# Shaping a minibinder against a Naegleria SAM domain

The target was a SAM domain-containing protein from Naegleria, and the sequence used may represent just one domain of it.

Target sequence: MFQIEAKPVYKWNYKTLAKWLKYKGYDKKDINILKKDHFNGYIMLTIEVQDLISLGLEPEKAKLILSSLVDLSLKQDGHIEKSFDCEIILPSTPVKSTSSFSFD

The starting design was a helical minibinder of 89 residues: SLLDLMSIEEINEETKERVEQMLERAKKKFPDLDEEKVEEAKKIIEEVIQKNKEKLKELLAKGQSREAFRRQRAEVQRPIFRIIAELLN

Here is the predicted structure of the unmutated complex.
């Protein structure tokens, strides 16, 4: 049995990311948008919700996809830090970015 | 106006800075990443950004709508992310 989640998210190539999104039941239209430009796990952990909205994803679906990947990435790290009995709560997104200003 | 052109320059420089941060983070996460390929990707991305800057200036000069300007600005992200993703393939 293939377990995609055994591999750190940032190491997923674009085909692996697309498979994971399909297994999670995300919209095929959104998956195809990301797959067309070869988005991988690293890119998804680096970008912002606004970047996905600009590509054509609906805001709520974009937020859900990114939050799901961030949560998985944190869970993968959290299994390593068992000895501290500490619940490390990160902000809602692990990607810290300087947002582009709208020209509006 | 000259102020609108200055805003385009600021947008362009912010995009370059974001790309640099993404590439520096990528080098830390992928230590076997070939630095020559990173520099080549940076040069290609800078060309994409420069082309987008010229398109934004053209839209401004033609009096195109704010929506057309915003759409063009957003369209630069797609090839940039694609180039970075391919670098990491």
């Amino acid at each position: 049995m293939f377990q995609i989640e055994a591999k750190p998210v940032y190491k997923w190539n674009y085909k692996t990311l697309a498979k994971w999104l399909k297994y999670k039941g995300y919209d095929k239209k959104d998956i195809n948008i990301l797959k067309k430009d070869h988005f991988n796990g690293y890119i998804m952990l680096t970008i912002e919700v606004q970047d996905l909205i600009s590509l054509g994803l609906e805001p709520e679906k974009a937020k859900l996809i990114l939050s799901s990947l961030v949560d998985l990435s944190l869970k993968q790290d959290g299994h390593i830090e068992k000895s501290f009995d500490c619940e490390i709560i990160l902000p809602s997104t692990p990607v810290k970015s300087t947002s582009s200003f709208s020209f509006d | 106006s000259l102020l609108d052109l200055m805003s385009i320059e600021e947008i362009n420089e912010e995009t370059k800075e974001r790309v640099e941060q993404m590439l520096e983070r990528a080098k830390k996460k992928f230590p076997d990443l070939d630095e020559e390929k990173v520099e080549e990707a940076k040069k290609i991305i800078e060309e994409v950004i420069q082309k987008n800057k010229e398109k934004l200036k053209e839209l401004l000069a033609k009096g195109q709508s704010r929506e057309a300007f915003r759409r063009q600005r957003a369209e630069v992200q797609r090839p940039i992310f694609r180039i970075i993703a391919e670098l990491l393939n």

The target site combined aromatic and aliphatic residues, including Y10, F39, Y42, I43, I47 and L55, with polar ones such as K36, D37, H38, N40 and D51. The binder met it with helix 1, the following loop and helix 3. All structures here were predicted, and the verdicts on binding were computed from them, not measured.

Each variant was built on the best design so far, called the baseline, and compared with it. Mutations always refer to the binder.

## The surface around target N40 and Y42

The first variant carried A85N, which sharply lowered predicted affinity. In helix 3, A85 had only grazed target H38, N40 and I43, but with asparagine there the complex could not be modelled with confidence. The alanine probably occupied a tight space that left little room for a larger, polar side chain.

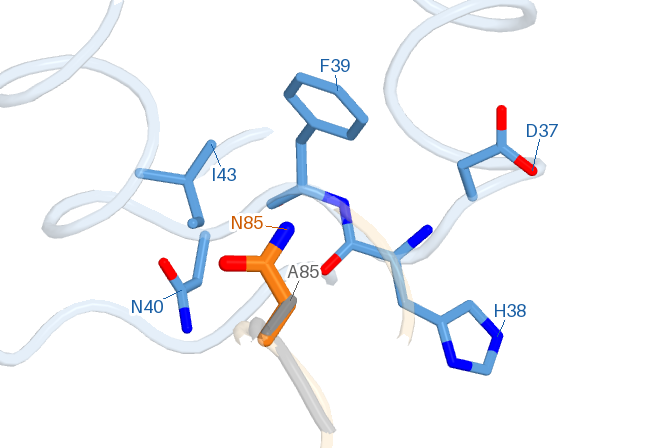
A85N laid onto the earlier pose near target H38, N40 and I43, with the old side chain in gray, the new one in orange and target residues in blue. Here and below, any dashes link polar atoms that lie close in one sampled model; the description keeps to bonds found in a majority of the models.

After L88K, the modelled interface was plausibly as stable as before. L88, at the end of helix 3, had rested against target Y42, whereas lysine merely brushed target N40. Elsewhere, binder A85 settled against target I43, and binder N89 met target Y14 and hydrogen-bonded to its backbone. These gains may have offset the lost packing. The baseline kept its leucine.

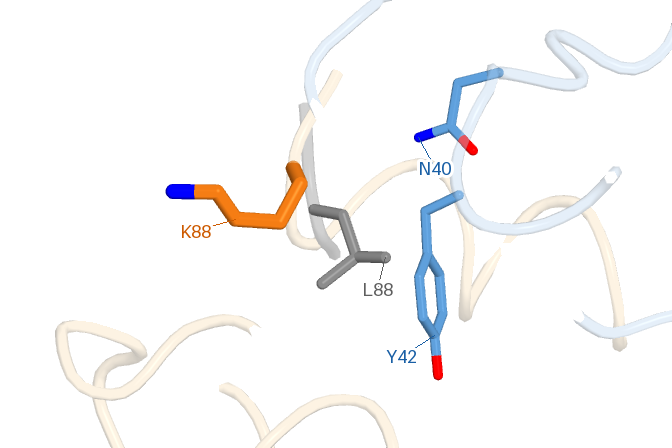
L88K beside target N40 and Y42.

For R25H, the computed binding verdict was unfavorable. R25 in helix 1 had lain against target Y42, and histidine retained that contact while adding a hydrogen bond to the same tyrosine. The contacts did not explain the decline, and the extra hydrogen bond was not enough to displace the baseline.

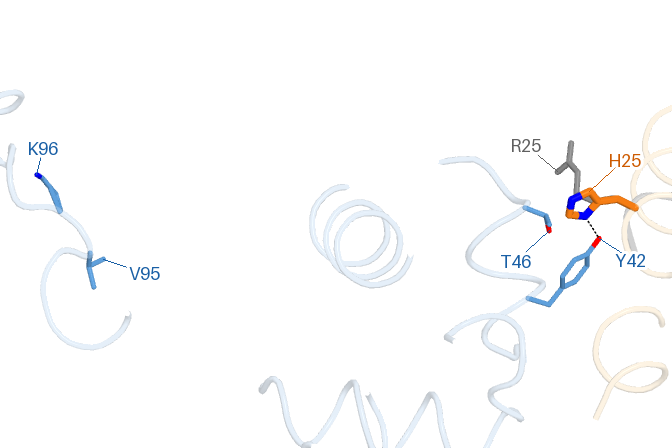
R25H with target Y42 and T46.

## Target K36 to H38 and the binder's C terminus

In silico, R82K+A85M was expected to lower affinity for the target. R82 in helix 3 had hydrogen-bonded to the backbone of target K36 and leaned on target D37 and H38. With lysine there and methionine in place of the small A85, no reliable binding arrangement emerged. Losing arginine's reach or crowding position 85 could each have contributed, but the pair did not separate these effects.

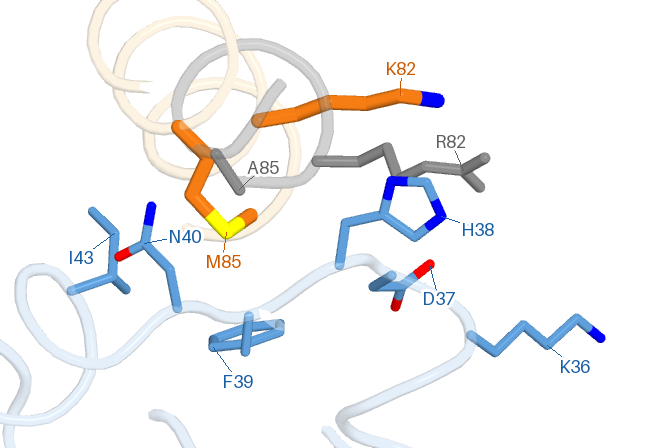
R82K+A85M near target K36, D37, H38, N40 and I43.

Judged against the baseline, R78D greatly diminished predicted binding. R78 in helix 3 had formed a salt bridge with target D37 and touched target L55, although it also lay near the like charge of target K36. The aspartate variant could not be placed on the target with confidence. Reversing the charge probably turned the attraction to D37 into repulsion, and the shorter side chain was unlikely to reach L55.

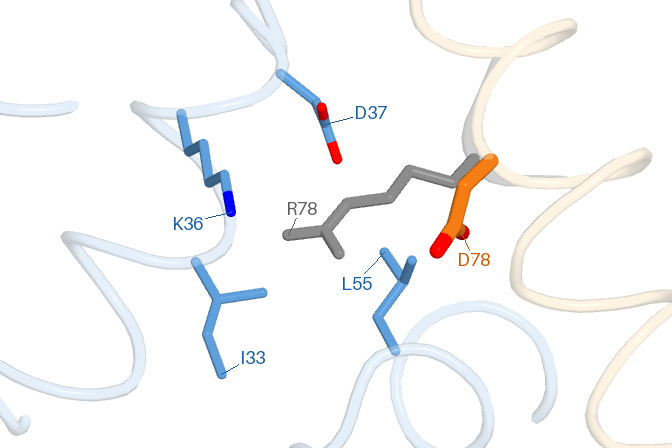
R78D laid onto the earlier pose near target K36, D37 and L55.

The binder with N89D was a stronger predicted hit than the baseline. The C-terminal N89 had made no consistent contact with the target. Aspartate lightly touched target N13, Y14 and N40, and the binder shifted its position. A carboxylate can accept hydrogen bonds from such side chains, but these contacts were too faint to establish the cause of the gain. N89D was carried forward in the new baseline.

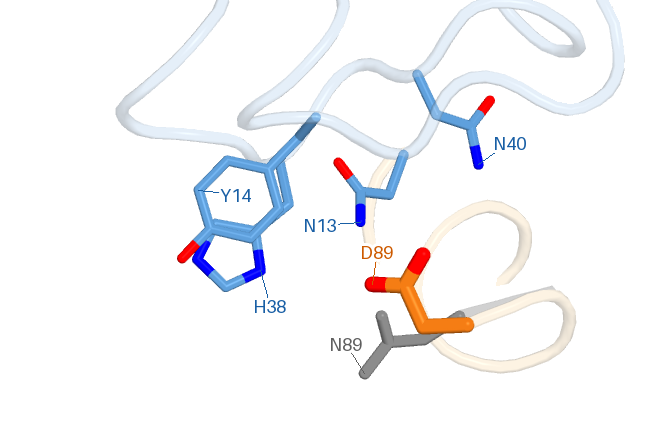
N89D near target N13, Y14 and N40.

## The nonpolar patch and its borders

The effect of F81R was a steep fall in predicted affinity. From helix 3, F81 had nestled against target F39, I43, I47 and D51, and its replacement left the complex without a dependable model. Arginine might in principle have paired with D51, but most of this patch was hydrophobic. It probably suited an aromatic ring far better than a charged group that is costly to remove from water.

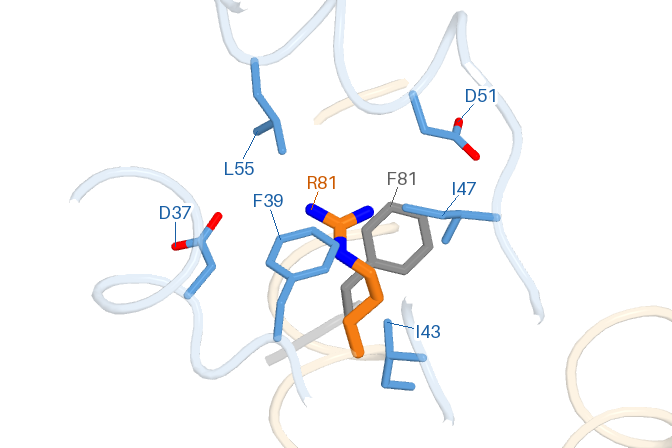
F81R among target F39, I43, I47 and D51.

With K29R+A74L, the modelled interface was plausibly less stable. Arginine at position 29 in helix 1 lay against target Y10, just as lysine had. Leucine at position 74 in helix 3 made firmer contact with target S54, which alanine had only skimmed. Placing a hydrophobic group against a polar serine may have brought little benefit, but the contacts showed no clear defect, and neither mutation could be blamed individually.

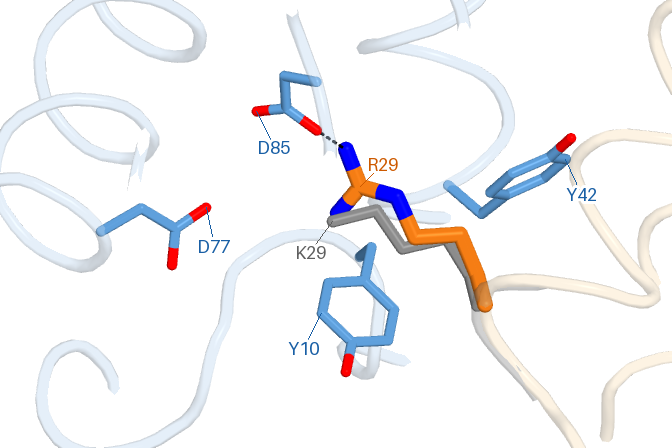
K29R near target Y10 and Y42, with the old binder laid onto the new pose.

For I84W, the predicted verdict was strongly unfavorable. I84 in helix 3 had packed against target I43, a close match of aliphatic side chains. With tryptophan, the binder's placement became uncertain. Since both residues are hydrophobic, the likely problem was shape: the broad, rigid indole may not have fitted where isoleucine did.

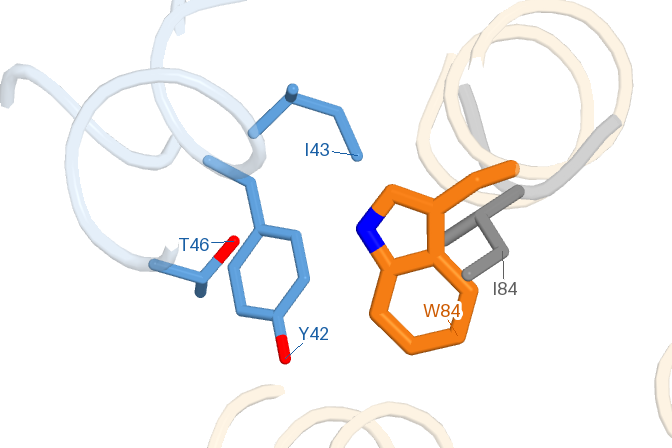
I84W laid onto the earlier pose beside target Y42, I43 and T46.

By computation, A26R was expected to weaken binding severely. A26 in helix 1 had sat against target Y42, with its backbone hydrogen-bonded to that residue. The arginine variant yielded no trustworthy model of the complex. Alanine presumably let the helix approach the tyrosine closely, which a long, charged side chain would have obstructed.

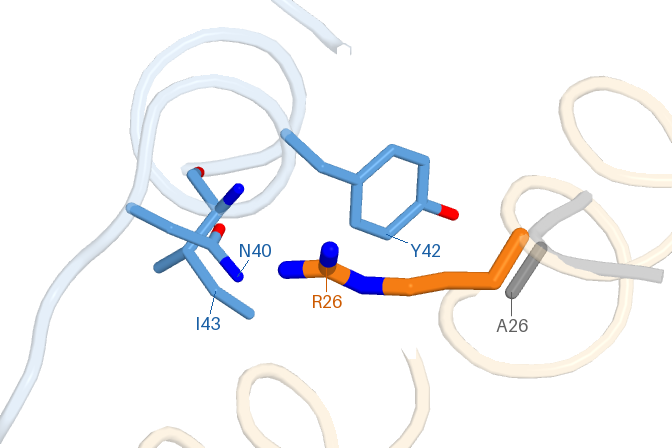
A26R laid onto the earlier pose near target N40, Y42 and I43.

## The polar edges of the site

Compared with the baseline, R82Q reduced predicted binding. Glutamine still touched target D37, but it lost arginine's hydrogen bond to the backbone of target K36 and its packing against target H38. This isolated change suggested that arginine's length and guanidinium group were useful here. The earlier decline with R82K+A85M was consistent with that reading, though it could not confirm it.

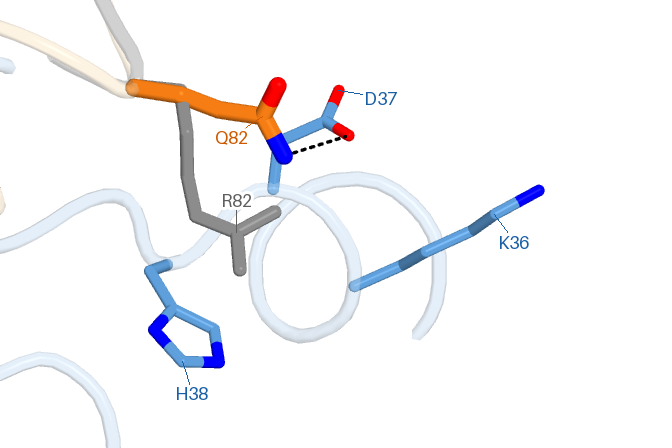
R82Q beside target K36, D37 and H38.

The binder carrying A85D was a much weaker predicted hit. Where alanine had made only light contacts, aspartate pressed against target Y14, H38 and N40 and hydrogen-bonded to N40. However, the binder moved, and position 85 no longer touched target I43. Together with the asparagine and methionine variants, this suggested that larger side chains here disturbed the overall fit, even when they formed contacts of their own.

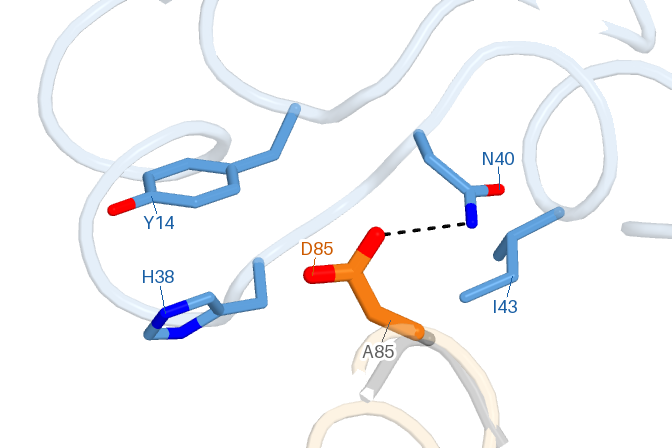
A85D near target Y14, H38, N40 and I43, with the old binder laid onto the new pose.

R18Q caused a large drop in predicted affinity. R18 in helix 1 had formed a salt bridge with target D51, which the shorter, neutral glutamine scarcely reached. The binder shifted, and its Q77 picked up a hydrogen bond to D51. That neutral partner apparently could not substitute for the charge pair.

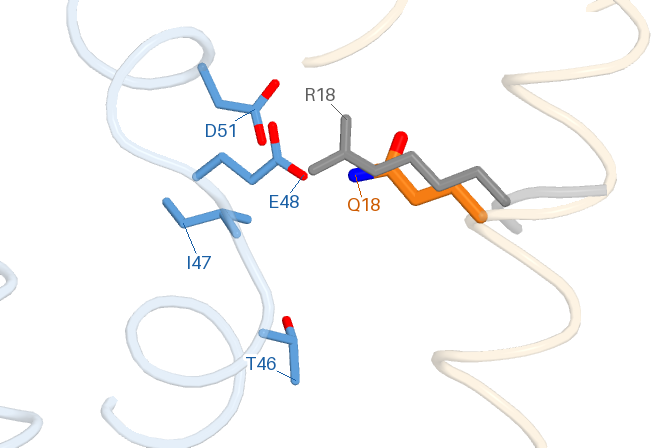
R18Q with target T46, I47, E48 and D51.

## Along binder helices 1 and 3

Following L88V, the modelled interface was plausibly more stable. Valine packed against target Y42 as leucine had, while the binder repositioned and the backbone of its A85 gained a hydrogen bond to target N40. The shorter side chain may have let the end of helix 3 settle closer without giving up the tyrosine contact, which the tolerated lysine had lost. L88V joined N89D in the baseline.

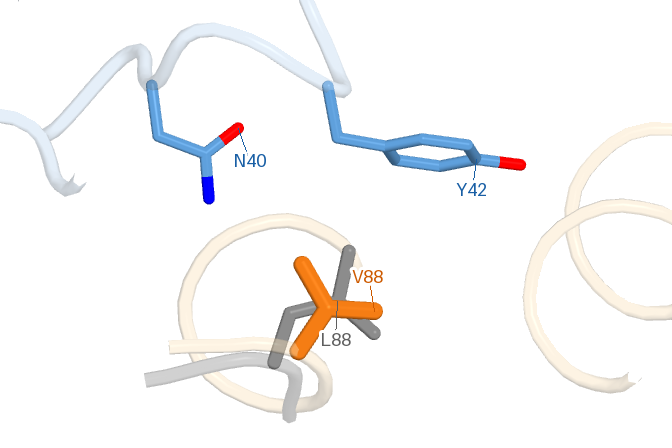
L88V beside target N40 and Y42, with the old binder laid onto the new pose.

For E17S+Q77N, the computed verdict was favorable. Position 17 in helix 1 had no lasting target contact as either glutamate or serine. Position 77 in helix 3 went from having none to lightly touching target D51. Removing a negative charge next to binder R18 might have helped the approach to D51, but the contacts offered little explanation, and neither mutation was tested alone. Both were carried into the baseline.

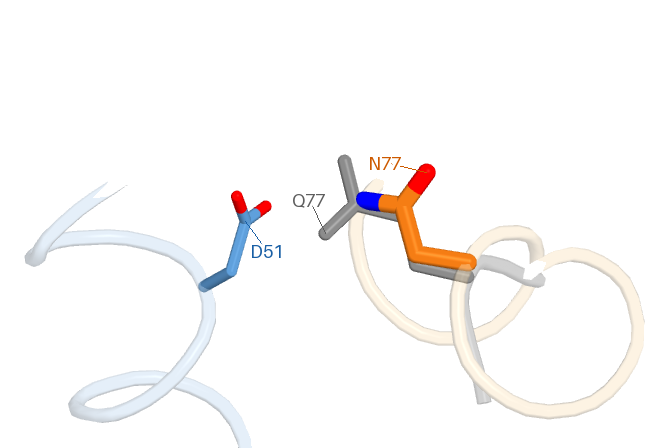
Q77N near target D51.

In silico, F30L+V88I was expected to reduce affinity drastically. F30, in the loop after helix 1, had contacted target Y10 and Y42, while V88 also rested on Y42. With both replaced, no convincing bound arrangement was found. Leucine may have fitted the tyrosines less well than a flat ring, or isoleucine may have crowded the end of helix 3. Position 88 had already accommodated leucine and lysine, which cast some suspicion on F30L without isolating it.

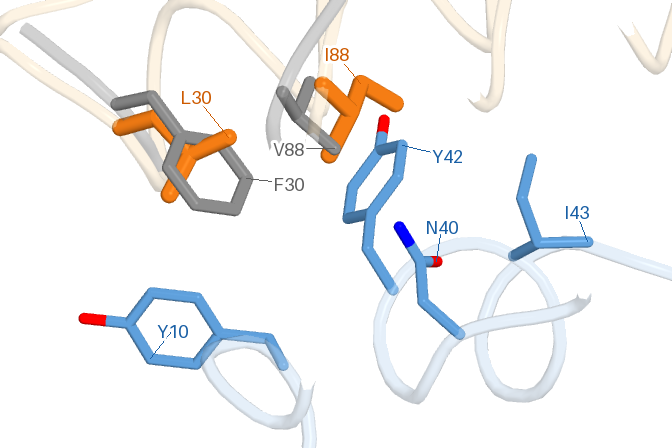
F30L+V88I laid onto the earlier pose near target Y10, N40, Y42 and I43.

Relative to the baseline, R78L diminished predicted binding. Leucine packed against target D37, F39 and L55 in a shifted complex, but it could not form arginine's salt bridge with D37. Nonpolar contact apparently fell short of replacing that interaction. Both this result and the larger loss with R78D pointed to a preference for positive charge here, despite the nearby target K36.

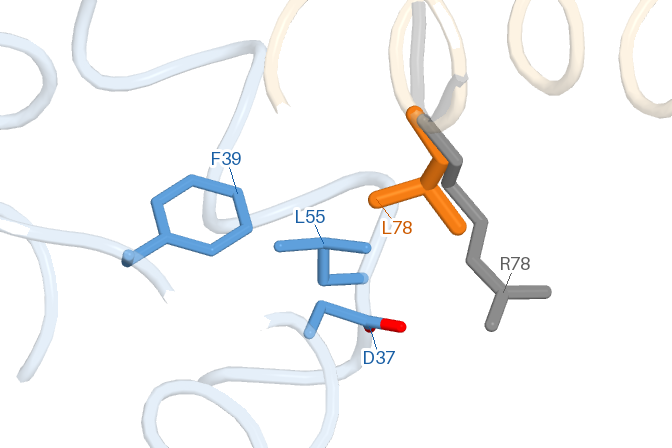
R78L among target D37, F39 and L55, with the old binder laid onto the new pose.

The binder with A26P was a far weaker predicted hit. Proline still touched target Y42, but the backbone hydrogen bond to it disappeared, and binder A85 lost its packing against target I43. Proline lacks an amide hydrogen and tends to distort helices. Taken with A26R, this suggested that the position needed both a small side chain and a regular helical backbone.

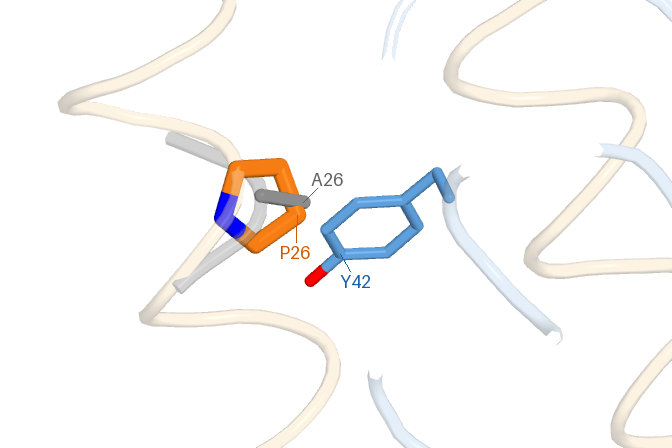
A26P against target Y42.

## What the target wants from a binder

The best design combined E17S+Q77N+L88V+N89D. Its predicted binding was far better than that of the start, and its interface was modelled with confidence.

Final sequence: SLLDLMSIEEINEETKSRVEQMLERAKKKFPDLDEEKVEEAKKIIEEVIQKNKEKLKELLAKGQSREAFRRQRAEVNRPIFRIIAELVD

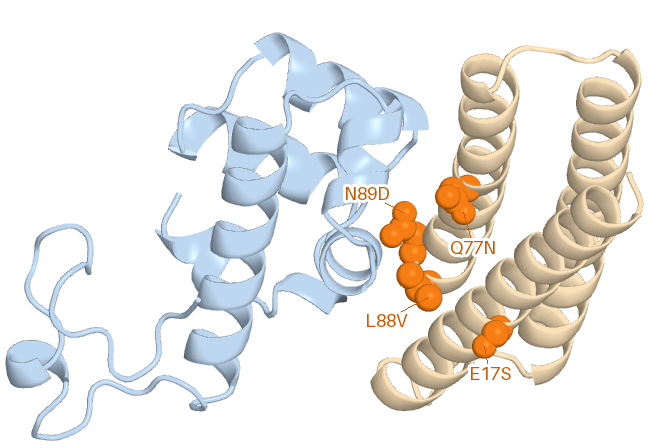
The whole final complex, with the target in pale blue, the binder in pale orange and the side chains that differ from the start as orange spheres.

The predictions favored a closely fitted nonpolar center, with binder F81 on target F39, I43 and I47, and binder I84 on target I43. Small alanines were preferred at binder positions 26 and 85, where the final backbone hydrogen-bonded to target Y42 and N40, respectively. Valine suited binder position 88 against Y42. Binder F30 covered target Y10 and Y42, although its importance was never tested alone.

Around that center, the predictions favored arginines: binder R18 paired with target D51, R78 paired with target D37, and R82 ended up hydrogen-bonded to target H38. Arginine was also preferred to histidine at binder position 25, which finally lay against target T46. Aspartate was favored at the binder's C terminus, where it came to hydrogen-bond with target N40.

The changes to avoid, by these predictions, were extra bulk at binder positions 26, 84 and 85, proline at 26, arginine at 81, and loss of the salt bridges from 18 and 78. A new contact counted for little when it came at the expense of this fit.